The target is a nucleotide kinase from Bacillota.

Target sequence: MHIFLTGAIQVGKSTIIRKTLEQLNQTYGGFKTYFGPDRSSDDRLLYMNGADEPEFFTADYGIAVFKQDCFPQADAAKFNRYGVELILSAKVNRAMIIMDECGNLENDALNFQHEILQTLDEGHPVLGVIKQSSYGWTDMIRNHRNVKLITVTSENRNELPQALVNHYLQRRCLELR

Starting binder sequence: GLTVEQARRQYYLLLEALEEDEEDEAAASSSDSESERRTFRRRRRRTERMAEEALAVYRRAMAEEAQ

Predicted starting complex, target first:
């Protein structure tokens, strides 16, 4: 069972993932999205890199532009090429795949969406995040037969890292049998 | 004018941006910088206004299609 986190919590989902990965101490890959030093500016880039890679803030890693008084504008081609590459490479030699996070910025990145959904049909363990406000293709993740969706709240966020660790350790033990 | 699907996509992109602004504002609340907190609060409020306008456009497009 793959786990996806969602919720309107203002901080905590990426922290939950980081704490979980630190305790699991397993190899991981996949993707992460992040803002850079310009995040307090009216105009800023959202970046993407491998979940196990550094957070680089050069244009090569930019995947969306957030401008004042404009709709966010995403680079669908980069999602479809680099994003897909990050998922595929994780399947080769990593114990887990991180998908942090899925939303509507990638609405036009059909190859990226397809690779994610195909990965969920497979047995490679996934830990991901879905933007709570997203719709359409992300509903296919929420309703996927192999996905357990967990809504993060102030009541459960502190216990979630250990619960996730226990879940993936139990799954790993079953695979070794 | 925008089609129903175009208006819907714009609205939901702004909701996603609003989610990001809420996360930034929450992170700034643990900061001693009053200027930083004010910056993120102003951004969130602006994004909220844009989303309200986009929602109005989306609702109007749906009503016109239903006719």
């Amino acid at each position: 069972m793959h786990i996806f986190l969602t919720g309107a919590i203002q901080v905590g989902k990426s922290t939950i993932i980081r704490k979980t990965l630190e305790q699991l101490n397993q190899t991981y890959g996949g993707f992460k999205t992040y803002f850079g030093p310009d995040r307090s500016s009216d105009d800023r880039l959202l970046y993407m890199n491998g979940a196990d890679e550094p957070e680089f803030f050069t244009a090569d890693y930019g995947i969306a532009v957030f401008k004042q008084d404009c709709f966010p504008q995403a680079d669908a081609a980069k999602f479809n090429r680099y994003g897909v590459e990050l998922i595929l490479s994780a399947k080769v030699n990593r114990a887990m795949i991180i998908m942090d996070e899925c939303g509507n910025l990638e609405n036009d990145a059909l190859n990226f969406q397809h690779e994610i959904l195909q990965t969920l049909d497979e047995g490679h363990p996934v830990l991901g995040v879905i933007k709570q406000s997203s719709y359409g293709w992300t509903d296919m993740i929420r309703n996927h037969r192999n996905v357990k969706l967990i809504t993060v709240t102030s009541e459960n966020r502190n216990e979630l890292p250990q619960a996730l660790v226990n879940h993936y350790l139990q799954r790993r033990c079953l695979e070794l049998r | 004018g925008l089609t129903v699907e175009q208006a819907r996509r714009q609205y939901y992109l702004l909701l996603e941006a609003l989610e990001e602004d809420e996360e930034d504002e929450a992170a700034a609340s643990s900061s001693d910088s009053e200027s930083e907190r004010r910056t993120f609060r102003r951004r969130r409020r602006r994004t909220e206004r844009m989303a309200e306008e986009a929602l109005a456009v989306y609702r109007r497009a749906m009503a016109e299609e239903a006719q």

All structures and binding effects described here were computed, and none was measured in a laboratory.

The first mutant of the starting design, our initial reference, was R8E+L13F. On the binder's first helix, R8 lay against target Y135 and L13 against target N104 and L105. Applied to this binder, the pair was predicted to be severely detrimental to binding. No reliable pose emerged, so neither the charge reversal nor the larger ring could be singled out.

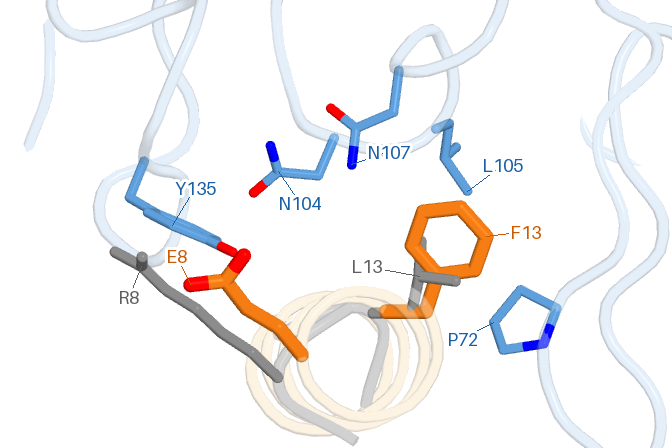
R8E+L13F near target N104, L105 and Y135, with old side chains gray, new ones orange and target residues blue. Throughout, dashed lines are the polar contacts of just the one model drawn; the text follows the consensus of the predictions, so the two can differ.

L13Y+E19Q changed the same leucine along with binder E19, which hydrogen-bonded to target Q132 and S133 and sat near the like-charged E101. Binding-wise, the variant was predicted to be greatly impaired. Again the binder could not be placed with confidence. An aromatic ring may have been too bulky at position 13, though the lost charge at 19 could also have mattered.

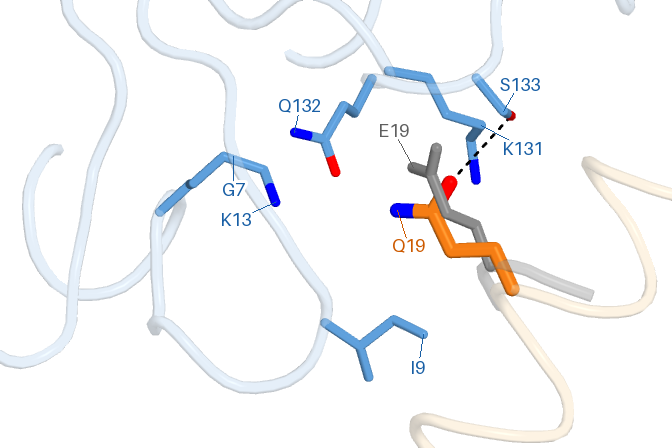
E19Q with target K131, Q132 and S133.

In L15E+F40Y, binder L15 had only grazed target S133, while F40, on the second helix, rested on target S40. For predicted binding, the pair was harmful. The new side chains kept those contacts, but binder E16 lost a backbone hydrogen bond to target L105, and binder E23 its salt bridge to target K13. The cost may have been indirect.

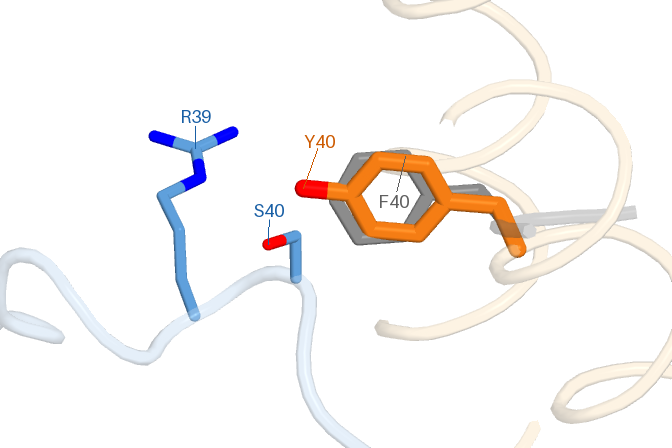
F40Y with target R39 and S40.

R8Y+Y12F altered two binder residues that both leaned on target Y135. The model's output was strongly impaired binding. Both new rings still touched Y135, although binder E5 lost its hydrogen bond to it. The contacts did not explain so large a drop.

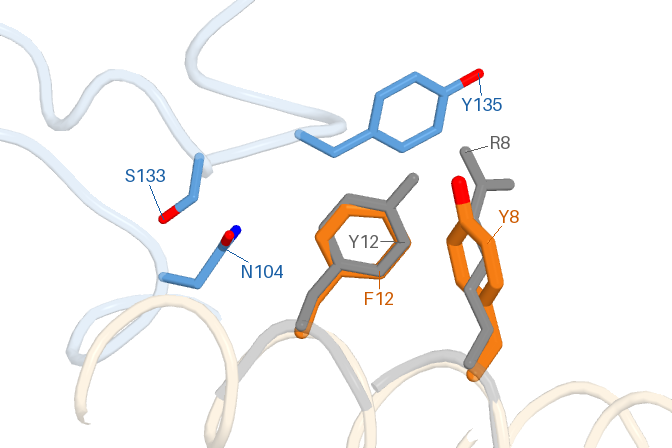
R8Y+Y12F with target N104, S133 and Y135.

Next came E20Y+S29K. Binder E20 touched target F35 and formed a salt bridge with K131, but lay close to the acidic E101; binder S29 had no stable contact. When we introduced the pair, we saw tighter predicted binding, and it became the reference. Y20 reached target F35, L46, F66 and K131, while K29 stayed unengaged. Filling a hydrophobic patch and removing a repulsion plausibly helped, though the two changes were not separated.

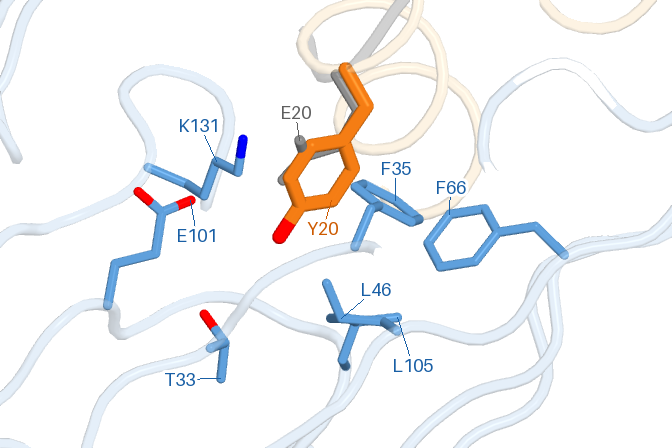
E20Y with target F35, L46, F66, E101 and K131.

E5D+Q10N shortened binder E5, hydrogen-bonded to target Y135, and binder Q10, which lay against target F71. Applied to the new reference, it was predicted to be about neutral and was not kept. N10 still reached F71, whereas D5 lost contact, suggesting that this hydrogen bond was dispensable.

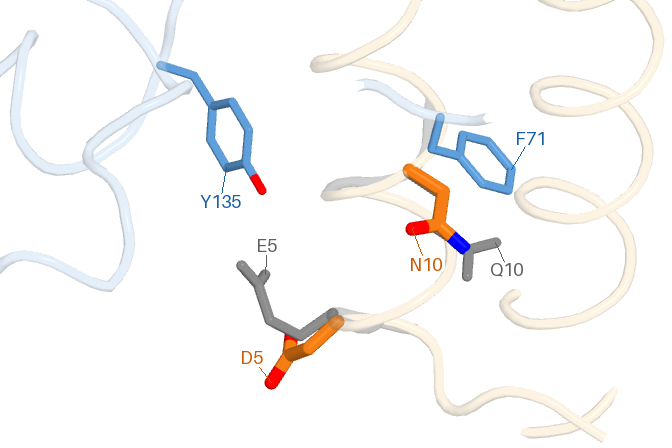
E5D+Q10N with target F71 and Y135.

L13G+E23K replaced binder L13, now nestled against target P72, N104 and L105, and binder E23, which touched target Q10. In the prediction, binding was badly impaired, with no dependable pose. Glycine removes the side chain and destabilizes helices. Together with the aromatic variants, this suggested that position 13 needed leucine's size and shape, although each test carried a second change.

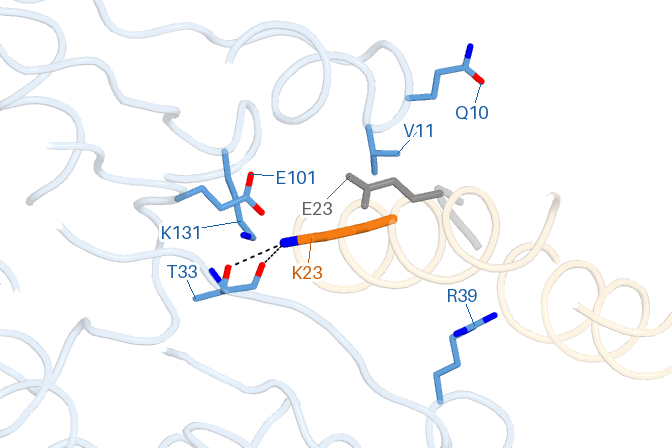
E23K with target Q10, R39, E101 and K131.

In D24N+E36R, binder D24 had formed a salt bridge with target R39, and binder E36 had no lasting partner. For predicted binding, the pair was inconsequential, and the reference stayed. N24 touched target F35 and R39 and hydrogen-bonded to R39 through the backbone, while R36 brushed target S40. These contacts may have offset the lost salt bridge.

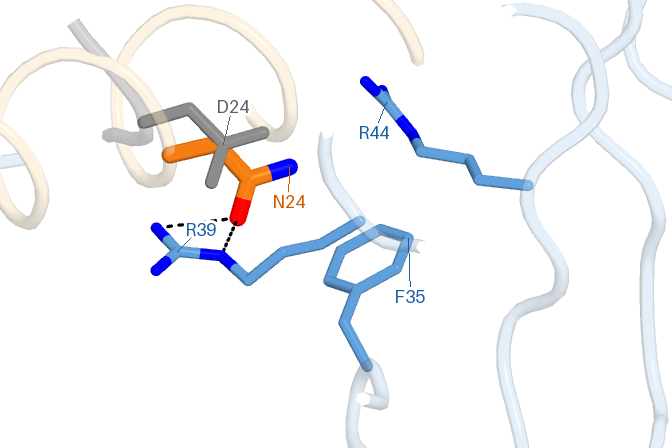
D24N with target F35, R39 and R44.

Q10R+Y20D changed binder Q10, beside target F71, and binder Y20, in the patch around target F35, L46 and F66. The model returned essentially unaltered binding, so Y20 was retained. R10 kept the F71 contact. D20 gave up L46 and F66 and sat near target E101, but formed a salt bridge with K131. Unless R10 compensated, a short acid could apparently stand in for the ring, so hydrophobic packing was not the only option here.

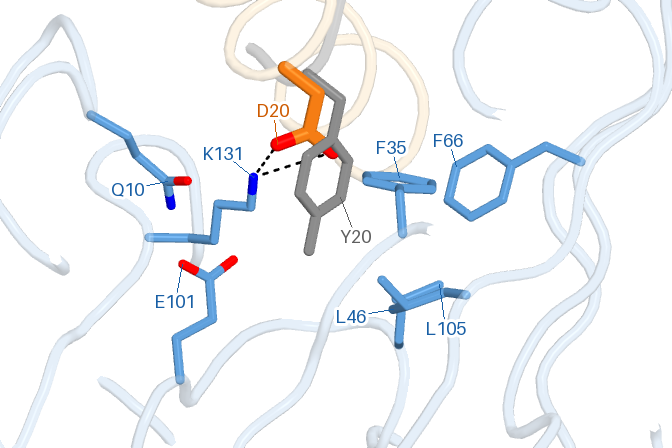
Y20D with target F35, L46, F66, E101 and K131.

R8H+M50D replaced binder R8, on target Y135, and binder M50, which lay on target D69 and C70 from the second helix. On introducing it, we saw looser predicted binding. H8 still touched Y135 and added a hydrogen bond. D50, however, put a negative charge beside target D69, and binder R46 lost its salt bridge to that residue. Repulsion was a likely cause, though H8 may have contributed.

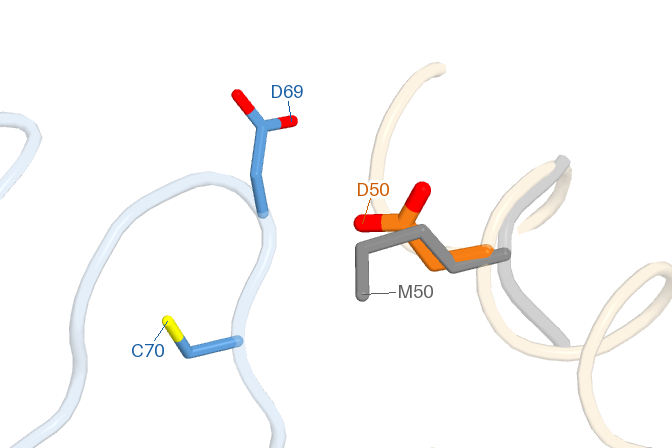
M50D with target D69 and C70.

L15I+M50F changed that methionine again, along with binder L15, which rested on target S133. The pair was predicted to be roughly neutral for binding and was not adopted. I15 barely reached S133, while F50 kept target D69 and C70 and added F71. Position 50 seemed to accept another nonpolar side chain, with no evident reward for the extra contact.

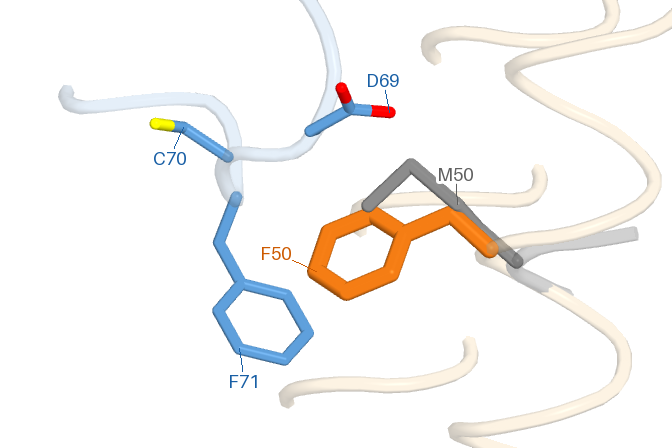
M50F with target D69, C70 and F71.

In R8I+L14I, binder R8 had touched target Y135 and binder L14 target F71. Binding-wise, the variant was computed to be about unchanged, and the reference stood. Each isoleucine kept its predecessor's partner, so position 8 apparently did not require a positive charge. Binder E5 again lost its hydrogen bond at no obvious cost.

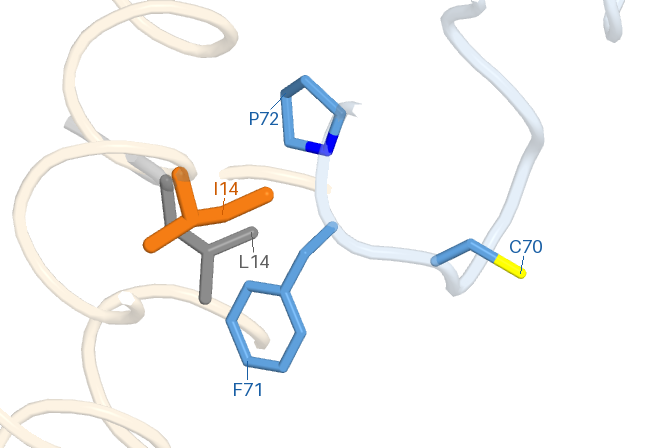
L14I with target C70, F71 and P72.

E16F+A17V enlarged two neighbors in the binder's first helix. E16 hydrogen-bonded to the backbone of target N104 and touched L105 and K131, while A17 sat against target F66. For predicted binding, the pair was very harmful. F16 spread across target G103, N104, L105 and K131, and V17 met P72 instead of F66. Binder E5 and R8 both lost target Y135, suggesting that the added bulk had shifted the helix.

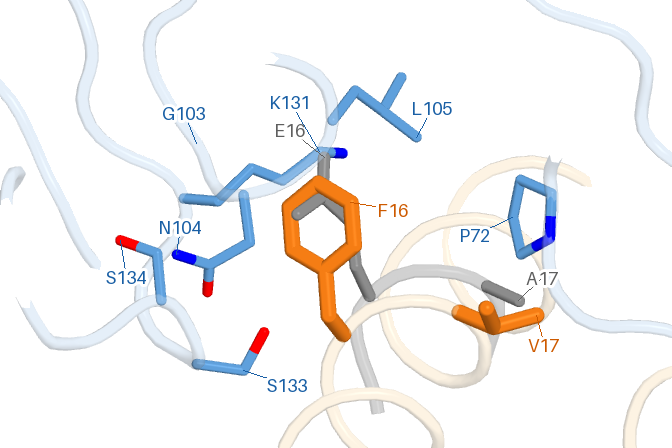
E16F+A17V with target P72, G103, N104, L105 and K131.

E5D+E19M changed binder E5, bonded to target Y135, and binder E19, which had a salt bridge to target K131 and hydrogen bonds to Q132 and S133. The model reported impaired binding. D5 lost contact, and M19 traded the polar bonds for packing on target I9 and K131. Since E5D had been tolerated in another pair, suspicion fell on the methionine, perhaps because it removed a charge near K131.

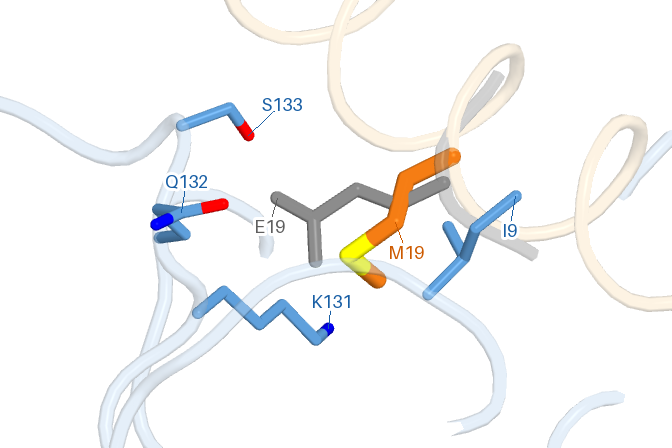
E19M with target I9, K131, Q132 and S133.

E16T+E19D shortened binder E16, bonded to the backbone of target N104, and binder E19, bonded to target K131, Q132 and S133. With this pair we saw tighter predicted binding, and it became the reference. T16 kept its packing on target L105 and K131, and D19 touched only target I9. Binder Y20 gained a hydrogen bond to target E101, and binder Y12 reached target S134. The original polar bonds were therefore not essential. Smaller side chains may have let the helix seat better, though neither change was tested alone.

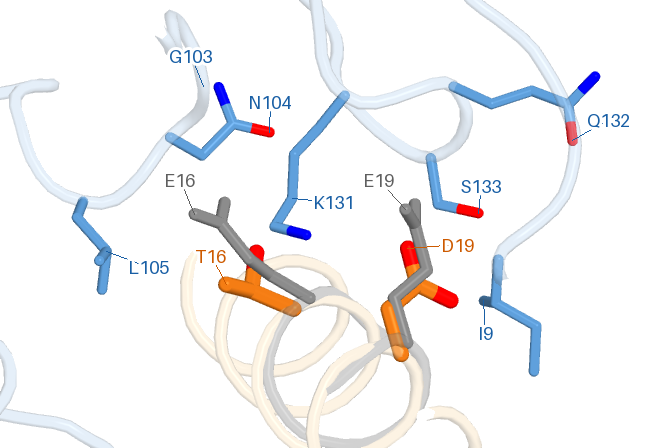
E16T+E19D with target I9, N104, L105, K131 and S133.

This mutant was the best overall, carrying E16T, E19D, E20Y and S29K, and its interface was predicted with confidence.

Final binder sequence: GLTVEQARRQYYLLLTALDYDEEDEAAAKSSDSESERRTFRRRRRRTERMAEEALAVYRRAMAEEAQ

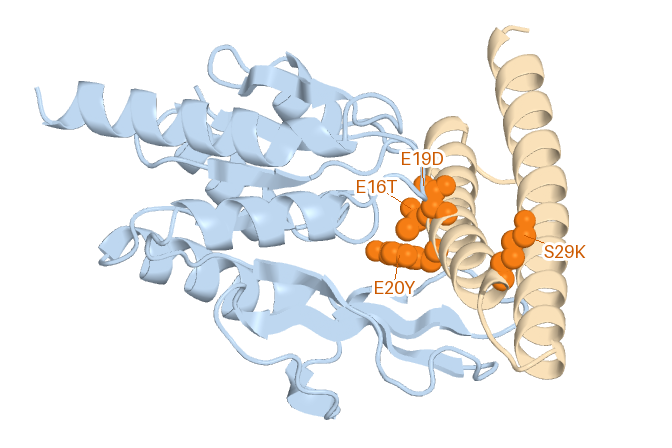
The final complex, with the target pale blue, the binder pale orange and side chains that differ from the start as orange spheres.

Although changes always came in pairs, the predictions favored a snugly seated first helix. That meant leucine at binder position 13 against target P72 and L105, small residues at 16 and 17, and an acid at 19, with aspartate in the best design. They favored tyrosine at 20 against target F35, L46 and F66, though aspartate was tolerated, and keeping Y12 beside target S133 to Y135. Binder positions 14 and 50 suited nonpolar side chains near target F71 and C70, while 5, 10 and 24 were permissive. The best design also kept salt bridges from binder R9, D21 and D24 to target D108, R44 and R39, respectively. The predictions argued against glycine or aromatics at 13, added bulk at 16 and 17, an uncharged residue at 19, and an acid at 50 beside target D69.